# Mutating a minibinder against a bacterial Rieske domain-containing protein

Target sequence: MPRPFMSSSEHDVGAVTDFQVGRPHRVEIDGRALVILNVGDRIYAVRDICPHQGARLSDGQCKSRLRVTAVGTQPEIQADDLVLQCAWHGWMFDLDTGRALTENDSARVRTYSARVQDSRVLVDTT

Starting binder: GKFYIDYKFEGDPSRLSEESLKKLKDLKEKGFTSDDLKDEKTLEKIAKIINEILENLPKGDKIDFFIYLPQ

A model of the two together, with the target as the first chain:
């Protein structure tokens, strides 16, 4: 197969089927460890180190935050915010922004753009 | 695979009523299929249970709810 079109800052980290839906996977790019998370319709990539005490975020769990909202007079539930929870102390990080969800807003994990092209996962390390 | 609900409570668990603790346990143990989570009646039941827990939460305590992606 010909190589997919990539910018110079993108790295091919594997076939999309290598990344089981809902399960964090560790990859290394140029000595830098990242977590790849396939959620079915999107790929997320974050640094594989918890800023709290250095645990591997790839050992954690992916969750969606549940929100109860009112529509008219009826409560409704939505599952729309994705987080990755660190296995050691349970810190949760928003997968879009990398920010910790709870009381320490200054903590964050670096996020990277990721996409699928020709069934390959491409991660932009800039 | 099944989706499971989890929660994060910020407070003293002894302040939660037995009824709220049972609802939390039941939610956490029940698994939901992808079809369950698209079903409006199922979502309404989950939302009602969560609202009942929140309505009875002691002042100053906070609880957040989450759902695991399937395994």
């Amino acid at each position: 197969m010909p190589r997919p079109f990539m910018s110079s800052s993108e790295h091919d980290v594997g076939a999309v089927t290598d990344f089981q839906v809902g399960r964090p996977h560790r990859v290394e790019i140029d000595g830098r460890a990242l977590v790849i998370l396939n959620v079915g319709d999107r790929i997320y990539a974050v640094r594989d180190i918890c800023p709290h005490q250095g645990a591997r975020l790839s050992d954690g769990q992916c969750k969606s935050r549940l929100r109860v909202t009112a529509v008219g007079t009826q409560p409704e539930i939505q599952a729309d915010d994705l987080v990755l929870q660190c296995a050691w102390h349970g810190w949760m990080f928003d997968l879009d922004t990398g920010r910790a969800l709870t009381e320490n807003d200054s903590a964050r994990v670096r996020t990277y753009s990721a996409r699928v092209q020709d069934s390959r996962v491409l991660v932009d390390t800039t | 695979g099944k989706f499971y609900i989890d929660y994060k409570f910020e407070g003293d668990p002894s302040r939660l009523s037995e009824e709220s603790l049972k609802k939390l346990k039941d939610l956490k143990e029940k698994g939901f299929t992808s079809d369950d989570l698209k079903d409006e009646k199922t979502l309404e039941k989950i939302a009602k249970i969560i609202n009942e827990i929140l309505e009875n939460l002691p002042k100053g305590d906070k609880i957040d709810f989450f759902i695991y992606l399937p395994q």

None of these binders has been made or tested; all structures and binding effects are predictions.

## A47W, F65I, Y68E

Problem: Binder A47 nestles against target P75, E76 and I77, F65 pairs backbones with target L66, and Y68 lies against target Q61 and K63, hydrogen bonding to Q61. Do A47W, F65I and Y68E reduce affinity?

Solution: Yes, predicted affinity falls sharply, with no reliable bound structure. Tryptophan may crowd alanine's niche, but any of these mutations could be responsible.

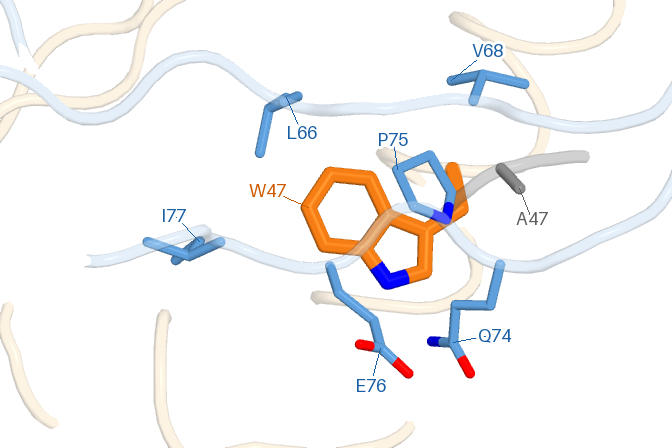
A47W near target P75, E76 and I77, with the old side chain gray, the new one orange and target residues blue. Dashes in these pictures mark polar contacts in a single prediction; a bond that most other predictions lack is treated as absent in the text.

## K8L, A47M, I67Y

Problem: Binder K8 grazes target M92, A47 meets P75–I77, and I67 contacts S64 and L66. True or false: K8L, A47M and I67Y would favor binding.

Solution: False; they are predicted to disfavor it strongly. The docking is uncertain, though larger side chains at 47 and 67 may not fit.

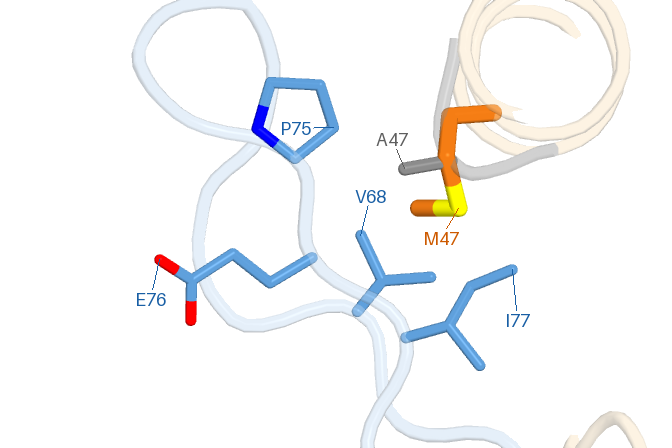
A47M near target V68, P75, E76 and I77.

## I5L, F66L

Problem: Binder I5 touches target L66, while F66 covers target K63, S64, R65, V83 and M92. Are I5L and F66L worth making?

Solution: Probably not; predicted binding drops steeply, and no dependable complex emerges. Leucine may cover that broad patch less well than an aromatic ring.

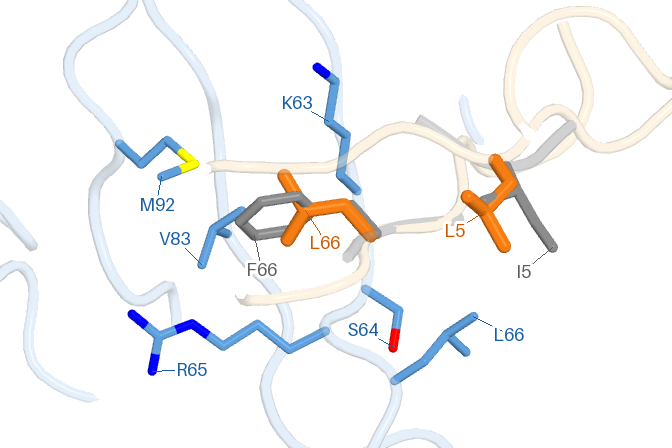
F66L and I5L with target K63–L66, V83 and M92.

## E10R, F66M, Y68L

Problem: Binder E10 sits near like-charged target E103, and the F66 and Y68 rings flank target K63. Are E10R, F66M and Y68L expected to enhance or reduce affinity?

Solution: They are expected to reduce it, and the binder's placement is uncertain. Losing both rings may outweigh any relief of charge repulsion.

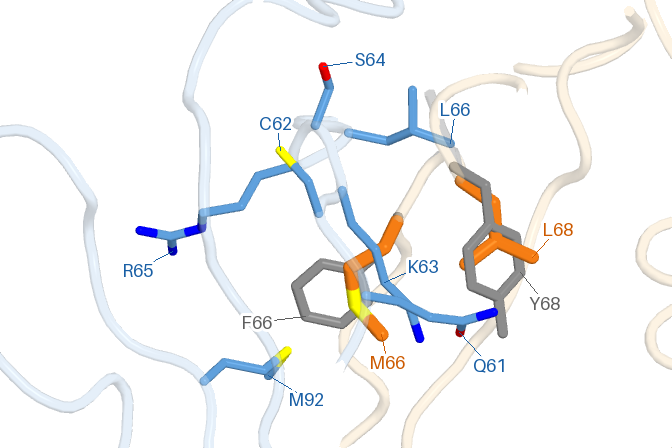
F66M and Y68L with target Q61–L66 and M92.

## F65N, I67V

Problem: In the binder's second strand, F65 and I67 form backbone hydrogen bonds to target L66 and S64, respectively, and both touch L66. Do F65N and I67V weaken binding?

Solution: Yes, greatly, according to the prediction, which finds no trustworthy arrangement. The strand pairing may need support from sizable nonpolar side chains.

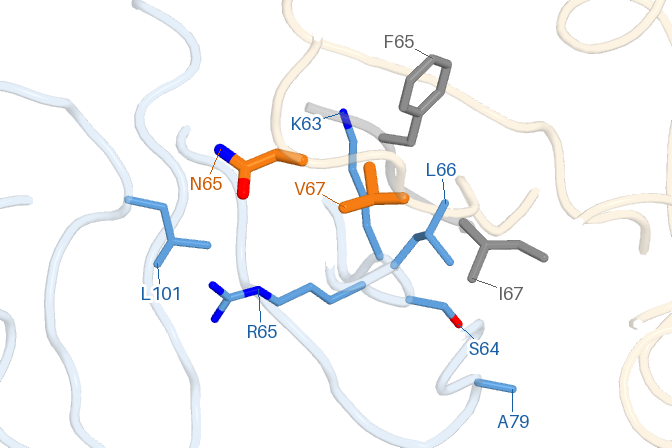
I67V and F65N near target S64, R65 and L66.

## E10T, E44Q, Y68F

Problem: Binder E10 is near target E103, E44 brushes Q74, and Y68 hydrogen bonds to Q61. True or false: E10T, E44Q and Y68F would favor binding.

Solution: False; predicted binding is about the same, so the starting design remains the incumbent. T10 has no lasting contact, and Q44 still brushes Q74. F68 loses the hydrogen bond but stays against Q61 and K63, suggesting the ring matters more than its hydroxyl.

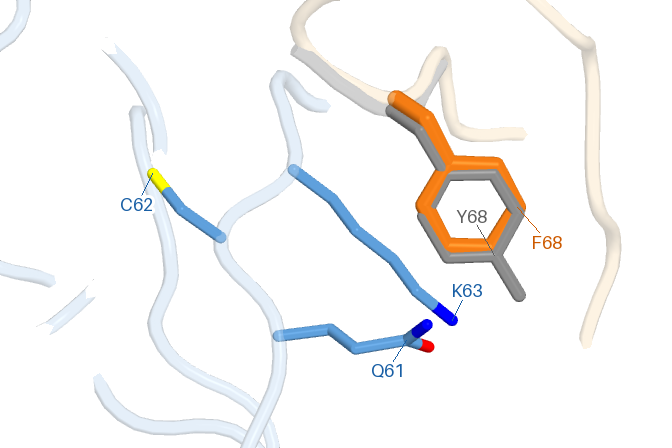
Y68F beside target Q61, C62 and K63.

## E10P, F66Q, Y68N

Problem: Binder loop residue E10 neighbors target E103, while F66 and Y68 together span target Q61 and K63–R65. Are E10P, F66Q and Y68N worthwhile?

Solution: Probably not; a large loss of binding is predicted, without a credible docking. Polar amides likely replace the rings poorly, and proline may also strain the loop.

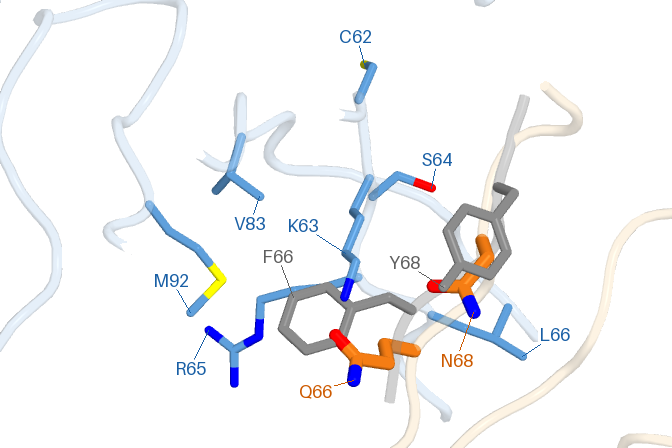
F66Q and Y68N with target C62–L66, V83 and M92.

## K8L, N51L

Problem: Binder K8, in the first strand, skims target M92, and N51, in the third helix, rests on target P75. Should K8L and N51L enhance or reduce affinity?

Solution: They are expected to enhance it greatly, and this variant becomes the incumbent. L51 reaches V68 as well as P75, and L8 lightly touches M92 and L101. Binder L69 gains a backbone hydrogen bond to target Q61, although A47 and I67 lose some contact. Leucine plausibly suits these nonpolar surfaces, but neither mutation is tested alone.

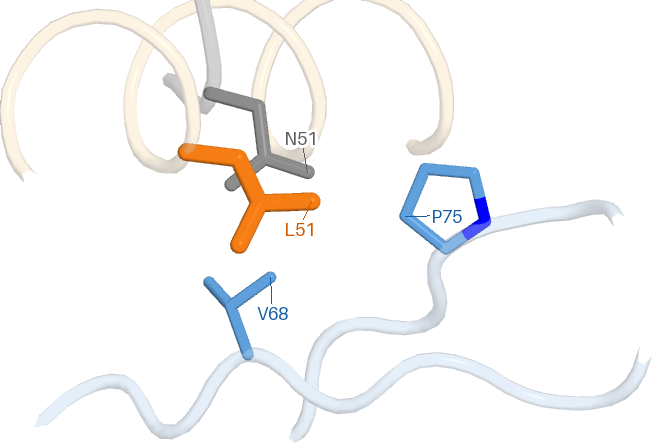
N51L beside target V68 and P75.

## E10H, K48S, I50M

Problem: Binder E10 lies near target E103, K48 grazes P75, and I50 leans on V68. Do E10H, K48S and I50M reduce the incumbent's affinity?

Solution: No, predicted affinity rises, and all three are carried into the new incumbent. H10 brushes L101, S48 and M50 keep their predecessors' partners, and A47 regains target E76 and I77. The helix may seat better. Removing the E10 repulsion could help, though the E10T variant showed no gain.

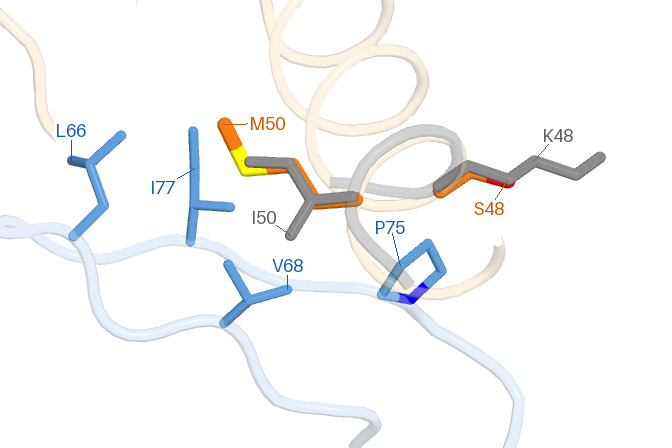
I50M and K48S near target L66, V68, P75 and I77.

## L43I, I67L

Problem: Binder L43 presses on target I77, while I67 touches L66 and pairs backbones with S64. True or false: L43I and I67L would improve on the incumbent's binding.

Solution: False; predicted binding hardly changes, and the incumbent stays. I43 only skims I77, while L67 keeps the same contacts, probably because its size and nonpolar character match isoleucine's.

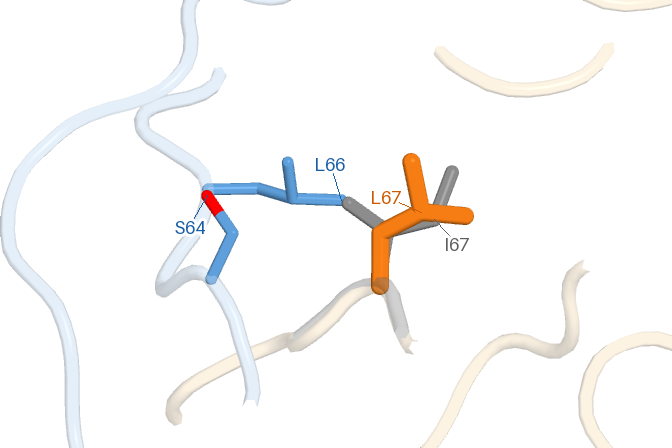
I67L beside target S64 and L66.

## L54F, F66Y

Problem: Binder L54 just reaches target V68, and F66 covers K63–R65, V83, M92 and now L101. Are L54F and F66Y worth trying?

Solution: Probably not; predicted binding falls far below the incumbent's. F54 sits more firmly on V68, but Y66 loses L101, and binder L69 loses its hydrogen bond to Q61. The hydroxyl may suit this partly nonpolar patch poorly, or F54 may shift the binder.

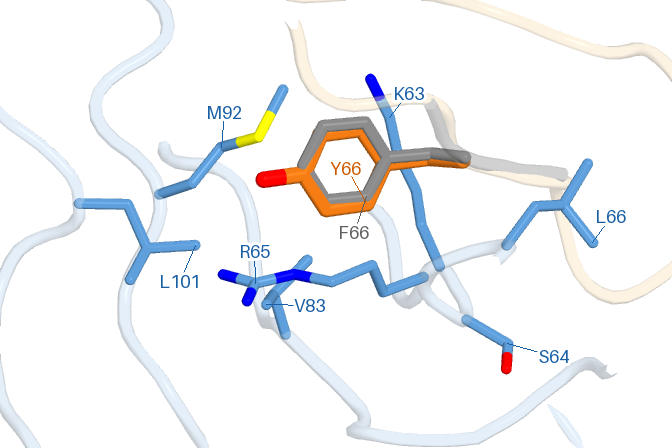
F66Y with target K63–R65, V83, M92 and L101.

## E44R, A47Q

Problem: Binder E44 grazes target P75, and A47 fits against P75–I77. Are E44R and A47Q likely to enhance or reduce affinity?

Solution: A large reduction is expected. R44 lies against P75 and Q47 hydrogen bonds to target T69, but Q47 leaves alanine's niche. Binder I46 loses I77, L51 loses P75, and the L69–Q61 bond disappears. The longer side chains may displace the helix.

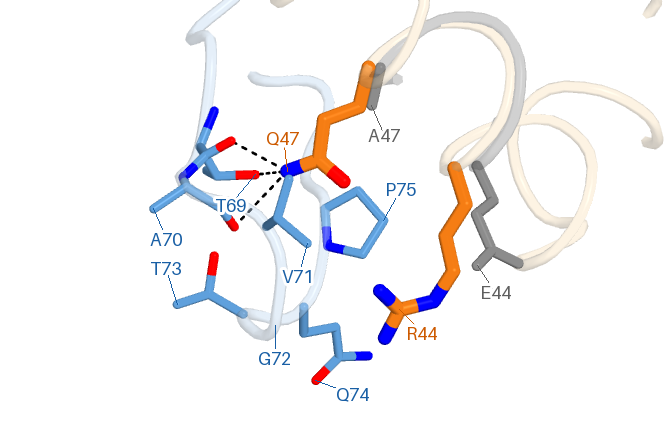
A47Q and E44R along target T69–P75.

## E44Q, L54A, E55K

Problem: Binder E44 brushes target P75, L54 brushes V68, and E55 has no lasting partner. Do E44Q, L54A and E55K lower affinity?

Solution: Yes, predicted affinity drops heavily. Q44 hydrogen bonds to target Q74, but A54 and K55 make no stable contact, and binder I46 and L69 lose their respective links to I77 and Q61. Since E44Q appeared in a neutral variant, suspicion falls on the other mutations.

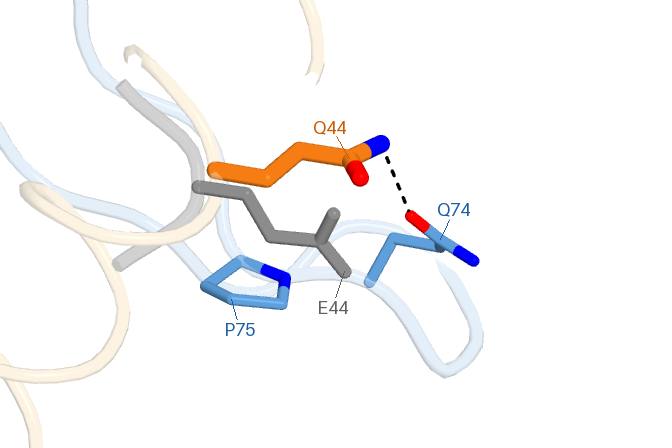
E44Q near target Q74 and P75.

## L8M, A47G, P70I

Problem: Binder L8 skims target M92 and L101, A47 meets P75–I77, and P70 grazes Q61. True or false: L8M, A47G and P70I would favor binding.

Solution: False; they are predicted to disfavor it strongly. M8 settles on M92 and I70 on target G22, but G47 makes only glancing contacts, binder L43 loses I77, and the L69–Q61 bond breaks. Glycine may underfill the niche and loosen the helix.

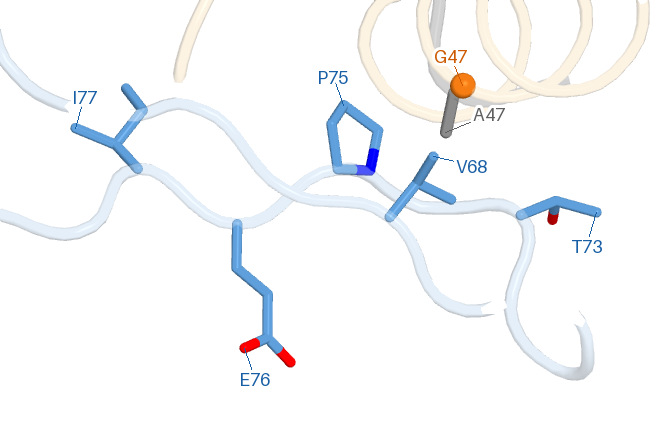
A47G near target V68, T73 and P75–I77.

## D6I, L43F

Problem: Binder D6 forms a salt bridge with target K63, and L43 rests against I77. Are D6I and L43F worth making?

Solution: Probably not; predicted binding is much weaker, with no reliable complex. Isoleucine cannot form the salt bridge, and phenylalanine may crowd I77; either could explain the loss.

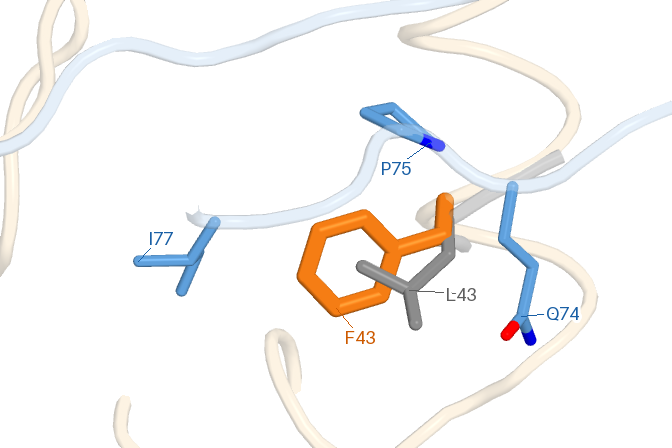
L43F near target Q74, P75 and I77.

## E44Q, I67L

Problem: Binder E44 lightly touches target P75, and I67 contacts S64 and L66. Are E44Q and I67L expected to enhance or reduce affinity?

Solution: Neither is expected, so the incumbent stands. Q44 brushes Q74 and P75, and L67 preserves isoleucine's contacts. Both conservative mutations appear tolerated.

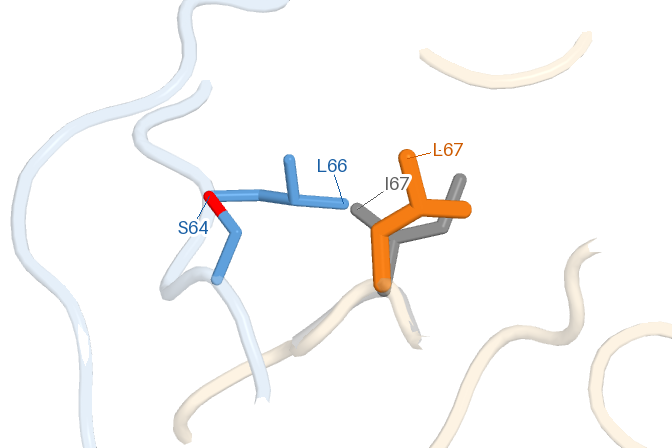
I67L next to target S64 and L66.

## What this target wants

The best design carries K8L, E10H, K48S, I50M and N51L, and is predicted to bind far better than the start.

Final binder: GKFYIDYLFHGDPSRLSEESLKKLKDLKEKGFTSDDLKDEKTLEKIASIMLEILENLPKGDKIDFFIYLPQ

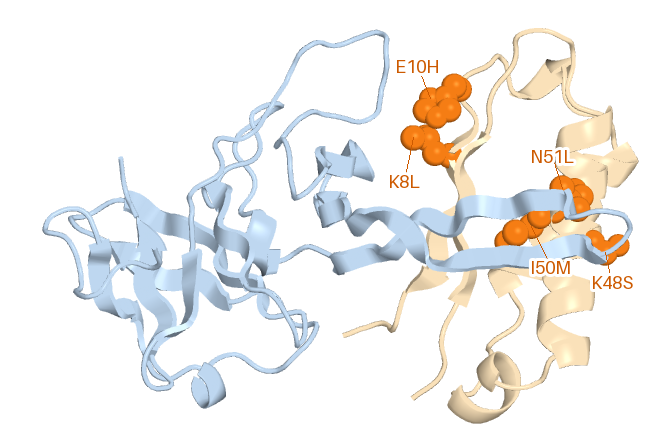
The final complex, with the target pale blue, the binder pale orange and mutated side chains as orange spheres.

The predictions favor a binder strand paired with target S64 and L66, with F65 and isoleucine or leucine at 67 against L66. They favor phenylalanine at 66, over the patch including V83, M92 and L101, and an aromatic ring at 68. Binder D6 and D64 supply acidic partners for target K63 and R65. The backbone bond from binder L69 to target Q61 accompanies the largest predicted gain and vanishes in several weaker variants.

On the helix, the predictions favor nonpolar side chains: L43 and I46 against target I77, M50 and L51 against V68, and a small alanine at 47 against P75–I77.

They argue against resizing A47, replacing F66, losing the ring at 68, or trading nonpolar contact for new hydrogen bonds. Because every variant combines mutations, these preferences for individual positions remain inferences.